# Changing a minibinder against a XerD-like recombinase

Target sequence: PLLTPAYQEVDLSVLYRKIGDSKGQLIALLIVELGLSPSEIIQLKWENIALEFQVLTIVNEKVMRILEIPQLLLPYLEGEHKAVYLFDNKGEAYSRQWLFQKLNYYLASVDLSQMTAQKLREQYIIKEKNKGTAILDLTRKLGLKSPVTLEKYFKN

Starting binder sequence: MKKYTKESVRKHLLRIAGKDFAKSSSEISEEAVELYLSLIEDLKAGKKGIVLKFPDEDSARYFQIFLKEVPKA

The predicted pose of the binder on its target:
Amino acid sequence: PLLTPAYQEVDLSVLYRKIGDSKGQLIALLIVELGLSPSEIIQLKWENIALEFQVLTIVNEKVMRILEIPQLLLPYLEGEHKAVYLFDNKGEAYSRQWLFQKLNYYLASVDLSQMTAQKLREQYIIKEKNKGTAILDLTRKLGLKSPVTLEKYFKN
Amino acid sequence: MKKYTKESVRKHLLRIAGKDFAKSSSEISEEAVELYLSLIEDLKAGKKGIVLKFPDEDSARYFQIFLKEVPKA
Repeated sequence: PLLTPAYQEVDLSVLYRKIGDSKGQLIALLIVELGLSPSEIIQLKWENIALEFQVLTIVNEKVMRILEIPQLLLPYLEGEHKAVYLFDNKGEAYSRQWLFQKLNYYLASVDLSQMTAQKLREQYIIKEKNKGTAILDLTRKLGLKSPVTLEKYFKN
Repeated sequence: MKKYTKESVRKHLLRIAGKDFAKSSSEISEEAVELYLSLIEDLKAGKKGIVLKFPDEDSARYFQIFLKEVPKA
């Protein structure tokens, strides 16, 4: 017997208004558009961004993931940047708690206080699945070691 | 228009390794050279969601610098 789909896209259109307006908005967009984890976001450096190819790169040990930067993020990334990190704390990375504070403040300001980083990343996963992305391809795009945590989204 | 071959990629990597990391030519594996060449062609073709395993972390770091130096075709 068929099961009713448990995971559906929600209306997040408010995230796309006034692009370039806040750090919290940028954090939300990095998660929902690229599937980045909080740890990856606070560690992201300007040297990881190659605008000439519109890609960003994420290295973990010997593995590099090369992700296409959506056009909508370019206003945040254009220009010359002397800082080390995209979110630069005087040459150091911020903490994950700093990220959650910025993200949650922004989400509350746009009436999405029930959303979390985890739920935004789930929206990325659901959108990729709905576009037809195979579970193993999505596993690789998310930097996961196995598809196990994704299986629940692909059961139907 | 500039074309990339194994020799031209190796020359670029040797410059980056030597200049930015003080590494000699013996520290650039043929596997890394082949990955770089293949990746340049994939990126020029617009391939998305590329995931690569490099022989070592230094090779991945050289590539990040190389990407910012590659001229448009």

Our target is the tyrosine recombinase domain of a XerD-like protein from Streptococcus mutans, and our binder has 73 residues. Every structure and outcome here comes from computation, with no binding tested at the bench.

The site centers on a target strand running from Val63 to Ile66. The binder lays its own strand alongside, pairing backbones through Ile50, Leu52 and the adjoining Phe54. Its third helix covers target Thr57, Val59 and Met64, while its Leu43, Leu67 and Val70 gather around target Phe53.

Each round modifies the working design, meaning the best so far, and is judged against it.

## Round 1: glutamine 64 to asparagine

We begin in the binder's third helix, changing glutamine 64 to asparagine. The glutamine hydrogen-bonds to target Thr57 and rests against Val59 and Met64.

Predicted affinity falls sharply, and the variant has no reliable placement on the target. Asparagine keeps the amide but is one carbon shorter, so it may not reach Thr57. We keep glutamine.

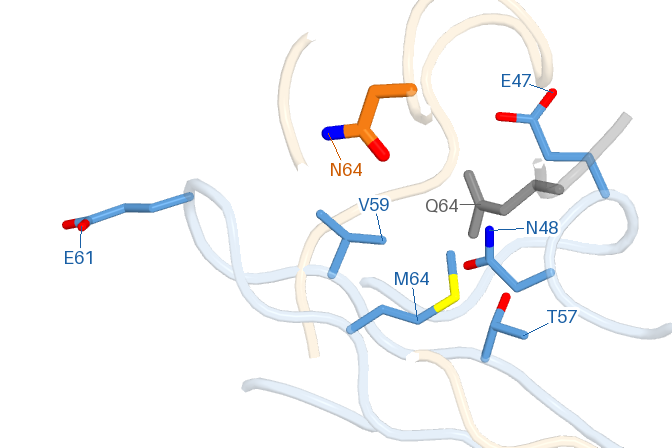
Glutamine 64 to asparagine, overlaid on the earlier pose near target Thr57, Val59 and Met64, with the old side chain gray, the new one orange and target residues blue. Each close-up shows one of several predicted models, with close polar atoms joined by dashes; the text follows the consensus of the predictions, so the two can differ.

## Round 2: aspartate 56 to glutamine

Next we change aspartate 56 to glutamine, in the loop after the binder's strand. The aspartate only grazes target Lys62.

This is predicted to be very harmful, leaving no dependable binding geometry. So faint a contact hardly explains that. Perhaps the short aspartate stabilizes the start of the third helix, a common job for this residue. Aspartate stays.

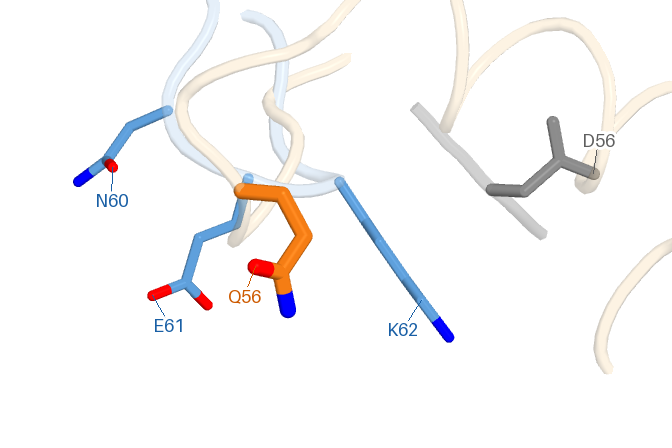
Aspartate 56 to glutamine, overlaid on the earlier pose beside target Glu61 and Lys62.

## Round 3: lysine 19 to serine, lysine 53 to glutamate

Here we change lysine 19 to serine and lysine 53 to glutamate. Lys19, in the binder's first helix, has no lasting target contact. Lys53, on its strand, lies against target Lys62 and Val63.

The pair is predicted to strengthen binding, and both changes enter the working design. Ser19 remains off the interface, while Glu53 keeps the packing and adds a salt bridge to Lys62. Binder Val51 and Gln64 gain hydrogen bonds with target Arg140 and the Thr57 backbone, respectively, and binder Pro55 loses its bond to Lys62. Replacing like charges with opposite ones is a plausible explanation, although neither change is tested alone.

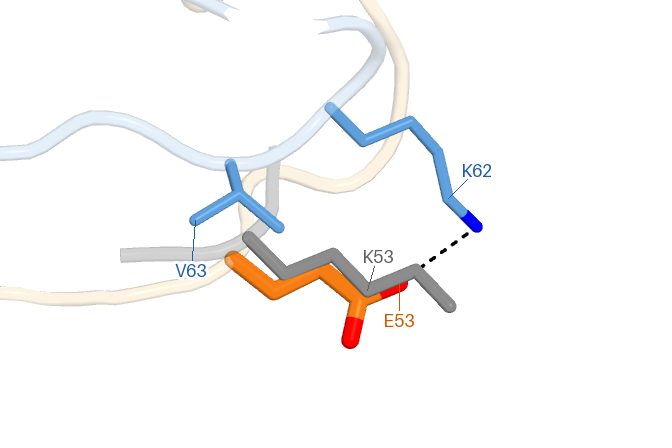
Lysine 53 to glutamate, with target Lys62 and Val63.

## Round 4: glutamate 57 to leucine

Now we change glutamate 57 to leucine, early in the binder's third helix. The glutamate sits against target Glu61.

The variant underperforms badly in silico, with no convincing pose, so we drop it. Removing an acid beside another acid might look attractive, and the contacts don't explain the loss. Glutamate may help stabilize this end of the helix, where negative charge is generally favorable.

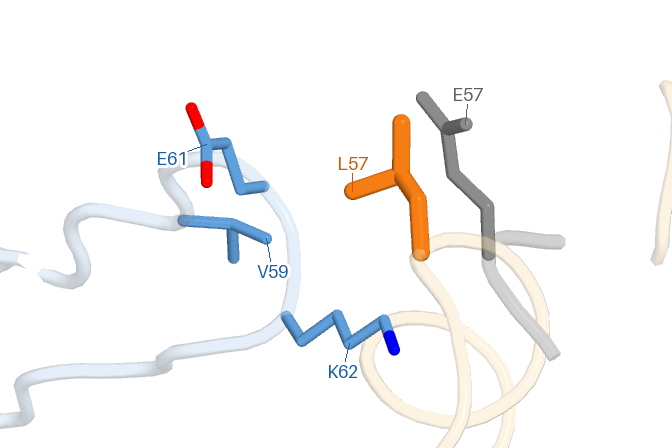
Glutamate 57 to leucine, with target Val59, Glu61 and Lys62.

## Round 5: leucine 52 to alanine

On the binder's strand, we change leucine 52 to alanine. The leucine's link to the target is a backbone hydrogen bond with Met64.

Predicted affinity rises, and we carry alanine forward. The backbone bond survives, and binder Gln64 gains a hydrogen bond to target Asn48. Strand pairing needs no large side chain, and a smaller one may let the binder's helix settle more comfortably.

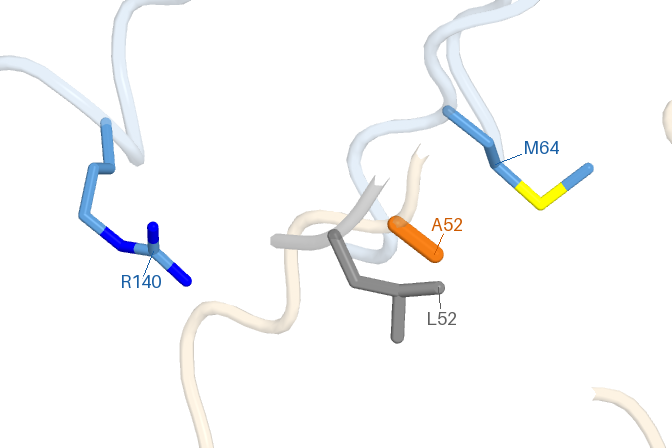
Leucine 52 to alanine, with target Met64 and Arg140.

## Round 6: alanine 60 to isoleucine

We change alanine 60 to isoleucine in the binder's third helix, where the alanine just brushes target Val59 and Met64.

This is predicted to weaken binding greatly. Isoleucine does pack against Val59 and Lys62, but binder Glu53 stops packing on Lys62, Glu57 loses its packing on target Glu61, and Gln64 loses its bond to Asn48. The branched side chain probably wedges its neighbors away. We retain alanine.

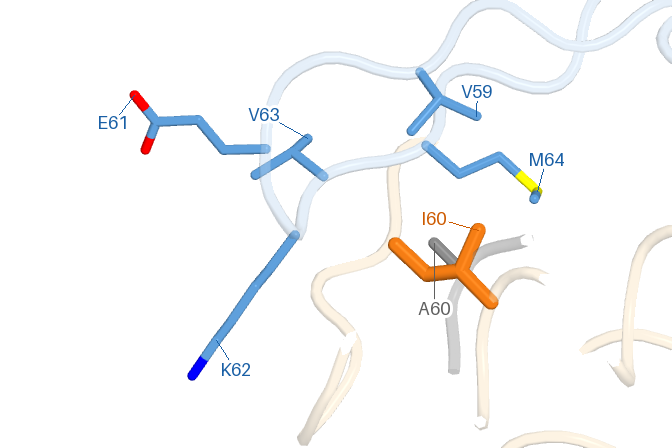
Alanine 60 to isoleucine, with target Val59, Lys62 and Met64.

## Round 7: isoleucine 50 to alanine, glutamate 57 to tryptophan

This round changes isoleucine 50 to alanine and glutamate 57 to tryptophan. On the binder's strand, Ile50 both pairs backbones with target Ile66 and packs against it, while Glu57 touches target Glu61.

Predicted affinity is far lower, and the complex becomes uncertain. Alanine would give up hydrophobic contact, and tryptophan brings bulk to a position already sensitive to change. We cannot divide the blame, and keep neither.

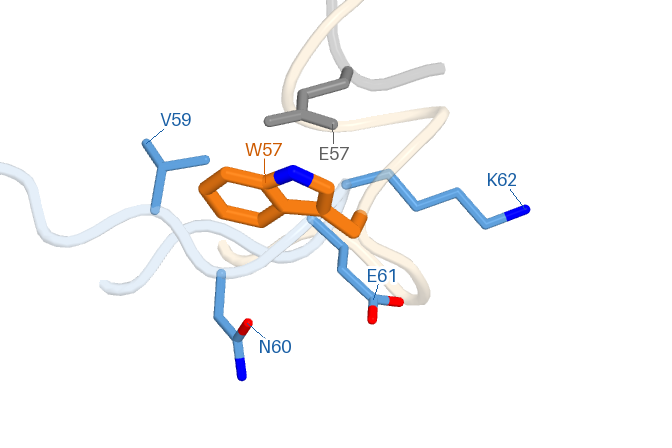
Glutamate 57 to tryptophan, overlaid on the earlier pose near target Val59, Glu61 and Lys62.

## Round 8: leucine 43 to glutamine, glutamate 57 to valine

We change leucine 43 to glutamine and glutamate 57 to valine. From the binder's second helix, Leu43 leans on target Phe53; Glu57 adjoins target Glu61.

Together they are predicted to be severely harmful, and no trustworthy pose emerges. A polar amide may suit the aromatic ring poorly, but losing Glu57 could be enough by itself. Both are discarded.

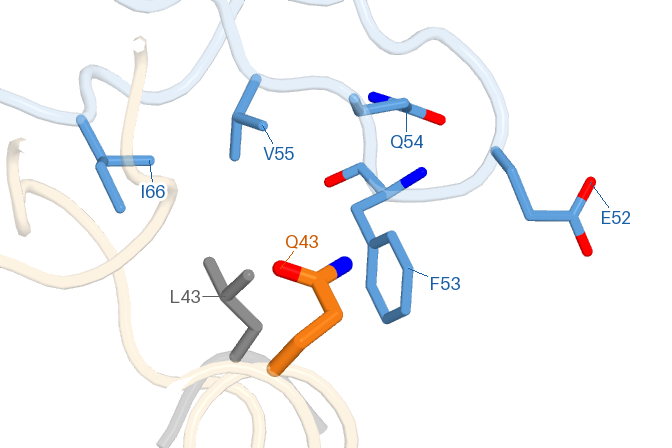
Leucine 43 to glutamine, overlaid on the earlier pose near target Phe53, Val55 and Ile66.

## Round 9: glutamate 57 to glycine, proline 71 to asparagine

The changes are glutamate 57 to glycine and proline 71 to asparagine. Glu57 meets target Glu61, and Pro71, in the binder's tail, skims target Glu52 and Phe53.

The variant underperforms in silico and is set aside. Gly57 makes only faint contact with Glu61 and Lys62, Asn71 packs on Glu52, and binder Lys68 loses a hydrogen bond to the backbone of target Trp46. Both changes could add flexibility, which might outweigh the new contact.

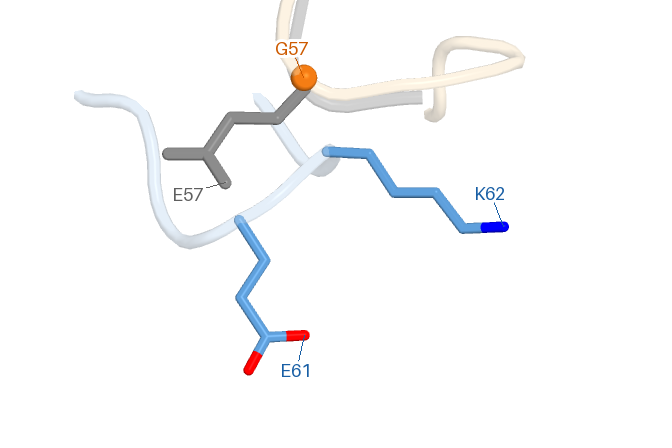
Glutamate 57 to glycine, with target Glu61 and Lys62.

## Round 10: lysine 44 to glutamate, alanine 52 to leucine

Now we change lysine 44 to glutamate and alanine 52 to leucine. Lys44, in the binder's second helix, lightly touches target Phe53, and Ala52 pairs backbones with target Met64.

Predicted affinity drops steeply, so neither stays. Leu52 keeps the backbone bond, and binder Glu44 and Ile40 now pack on Phe53. However, binder Glu53 loses contact with target Val63, and Gln64 loses the Asn48 bond it gained in round 5. That fits a preference for alanine at 52, though Glu44 may contribute, perhaps through repulsion from nearby target Glu52.

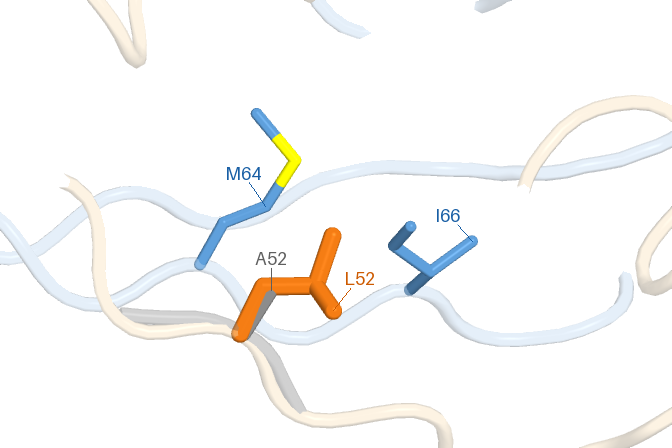
Alanine 52 to leucine, with target Met64 and Ile66.

## Round 11: aspartate 56 to glutamate

Back in the binder's loop, we change aspartate 56 to glutamate. The aspartate has only marginal contact with target Lys62.

The change is predicted to weaken binding drastically, with no well-defined docking, and we reject it. Charge alone is evidently insufficient. Glutamate and glutamine are both longer than aspartate, suggesting that the loop depends on aspartate's short reach.

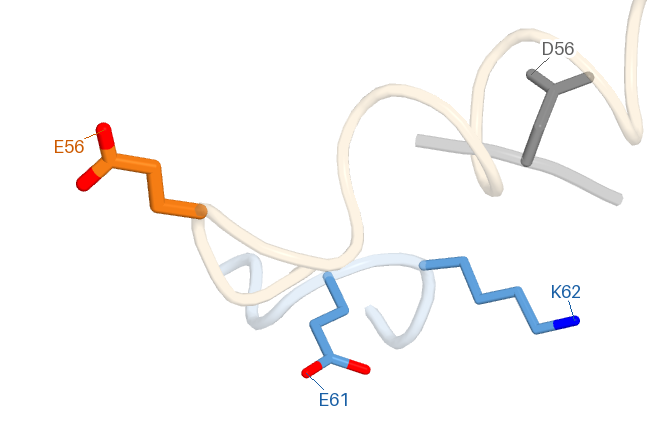
Aspartate 56 to glutamate, overlaid on the earlier pose beside target Glu61 and Lys62.

## Round 12: phenylalanine 54 to valine, glutamine 64 to valine

We change phenylalanine 54 to valine and glutamine 64 to valine. Just past the binder's strand, Phe54 pairs backbones with target Lys62 and covers Met64. Gln64 hydrogen-bonds to target Asn48 and Thr57 and packs on Val59 and Met64.

Predicted affinity is much lower. The binder shifts, neither valine holds a steady target contact, and binder Glu53 leaves target Val63. Removing both the ring and the amide probably undermines the center of the interface. The working design stands.

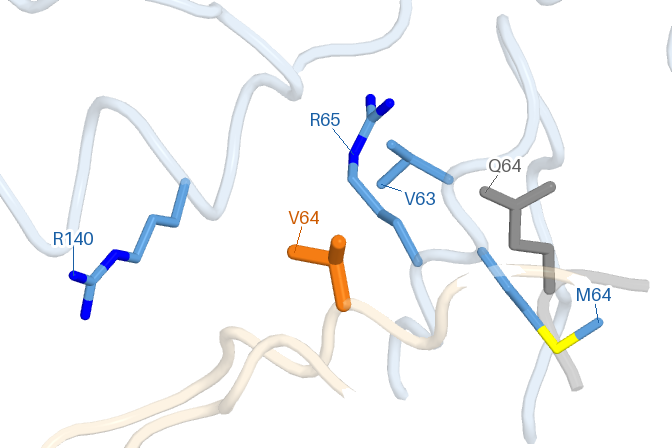
Glutamine 64 to valine, with the old binder overlaid on the new pose near target Val63, Met64, Arg65 and Arg140.

## Round 13: phenylalanine 54 to alanine

This time we change only phenylalanine 54 to alanine, at the binder position that bonds to the backbone of target Lys62 and packs on Met64.

Predicted affinity falls, and phenylalanine stays. The backbone bond remains, but the Met64 packing goes, along with binder Gln64's bond to Thr57 and Glu53's contact with Val63. Binder Ala60 and Phe63 gain contacts with target Lys62 and Ile66, respectively, apparently without compensating. The ring likely both covers the methionine and supports its own neighbors.

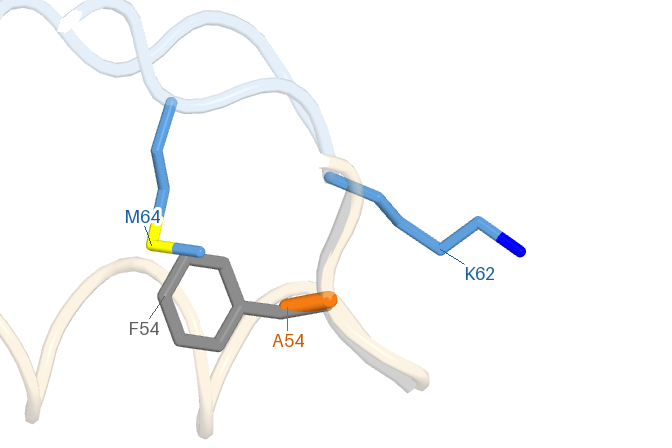
Phenylalanine 54 to alanine, with target Lys62 and Met64.

## Round 14: alanine 52 to leucine, lysine 68 to glutamate

We change alanine 52 to leucine and lysine 68 to glutamate. Ala52 pairs with target Met64. Lys68, in the binder's third helix, hydrogen-bonds to the backbones of target Trp46 and Ile49 and rests on Glu47.

This combination underperforms heavily in silico, yielding no credible pose, and we abandon it. Glutamate cannot donate those hydrogen bonds and would face another acid. Leucine's return may add to the cost.

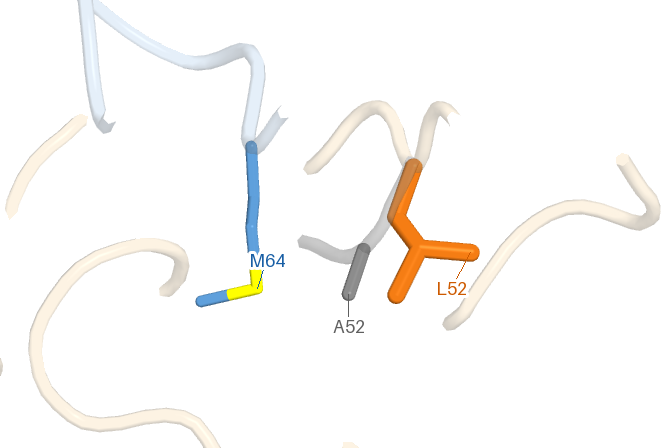
Alanine 52 to leucine, beside target Met64.

## Round 15: leucine 67 to tyrosine

In the binder's third helix, we change leucine 67 to tyrosine. The leucine nestles against target Ala50 and Phe53.

The change is predicted to be highly harmful, and the binder's position becomes uncertain. Tyrosine's larger ring and polar hydroxyl probably fit this hydrophobic spot poorly. Leucine remains.

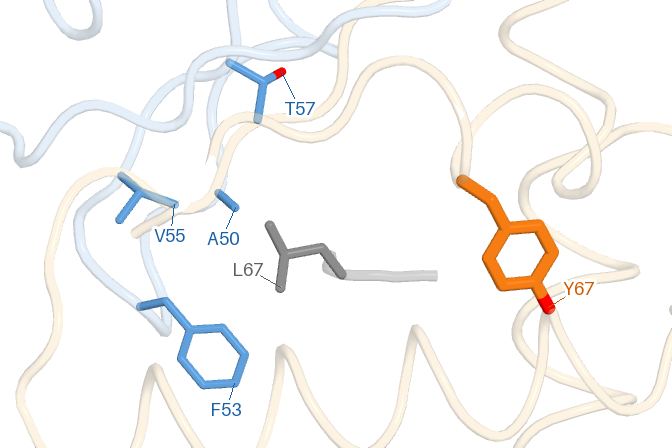
Leucine 67 to tyrosine, overlaid on the earlier pose near target Ala50 and Phe53.

## Round 16: glutamate 57 to aspartate, leucine 67 to glutamine

We change glutamate 57 to aspartate and leucine 67 to glutamine, both in the binder's third helix. Glu57 touches target Glu61, and Leu67 touches Ala50 and Phe53.

Predicted affinity plunges, no reliable complex appears, and we keep neither change. Glutamine, like tyrosine, would put a polar group in a nonpolar patch. That could suffice, so we cannot tell whether aspartate alone is tolerated at 57.

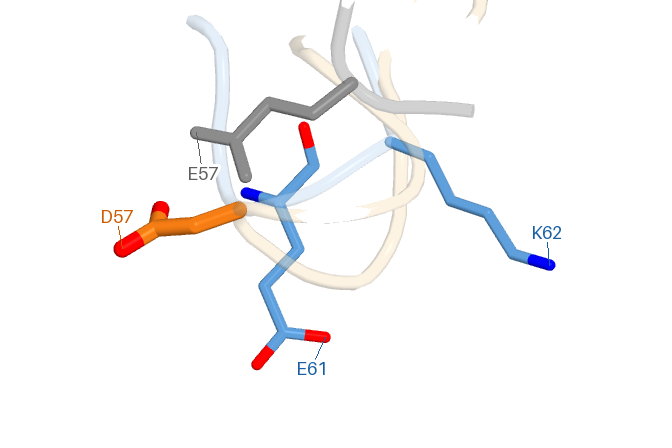
Glutamate 57 to aspartate, overlaid on the earlier pose beside target Glu61 and Lys62.

## Round 17: tyrosine 36 to alanine, isoleucine 65 to glutamine

Here we change tyrosine 36 to alanine, in the binder's second helix, and isoleucine 65 to glutamine, in its third. Neither old residue consistently touches the target.

The pair is predicted to strengthen binding greatly, and we adopt both. Gln65 now packs against target Glu47, and binder Leu43 gains contact with target Ile66, while Ala36 stays off the interface. A polar side chain may suit the acidic edge of the site, and removing tyrosine may let the second helix settle differently. Neither change can be credited alone.

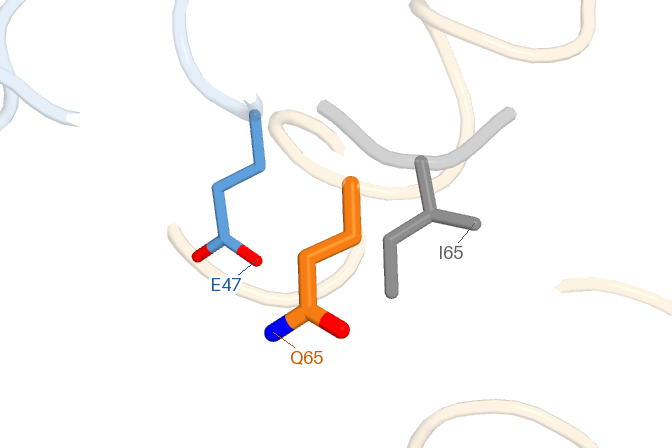
Isoleucine 65 to glutamine, beside target Glu47.

## What this target wants

The best design overall comes from round 17 and far outperforms the start in silico, with a confidently modelled interface. It carries Ser19, Ala36, Ala52, Glu53 and Gln65.

Final binder sequence: MKKYTKESVRKHLLRIAGSDFAKSSSEISEEAVELALSLIEDLKAGKKGIVAEFPDEDSARYFQQFLKEVPKA

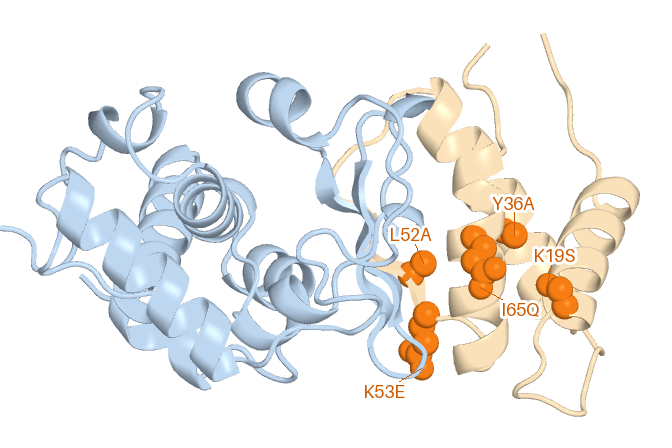
The final complex, with the target pale blue, the binder pale orange and side chains that differ from the start as orange spheres.

The predictions favor a binder that pairs backbones with target Lys62, Met64 and Ile66 through its positions 54, 52 and 50. Hydrophobic side chains surround that pairing: binder Phe54 and Phe63 on Met64, Ile50 and Leu43 on Ile66, and Leu43 and Leu67 on Phe53. Binder positions 52 and 60 do better with alanine than with the larger residues tried.

Among the binder's polar residues, the predictions favor the long amide of Gln64, reaching target Asn48 and Thr57. With evidence only from paired changes, they also favor Glu53 opposite target Lys62, and Gln65 and Lys68 near target Glu47.

They argue against shortening Gln64, removing the Phe54 ring, crowding position 60, or putting polar groups at 67. They also argue against replacing Asp56 or Glu57, whose modest contacts appear to understate their importance.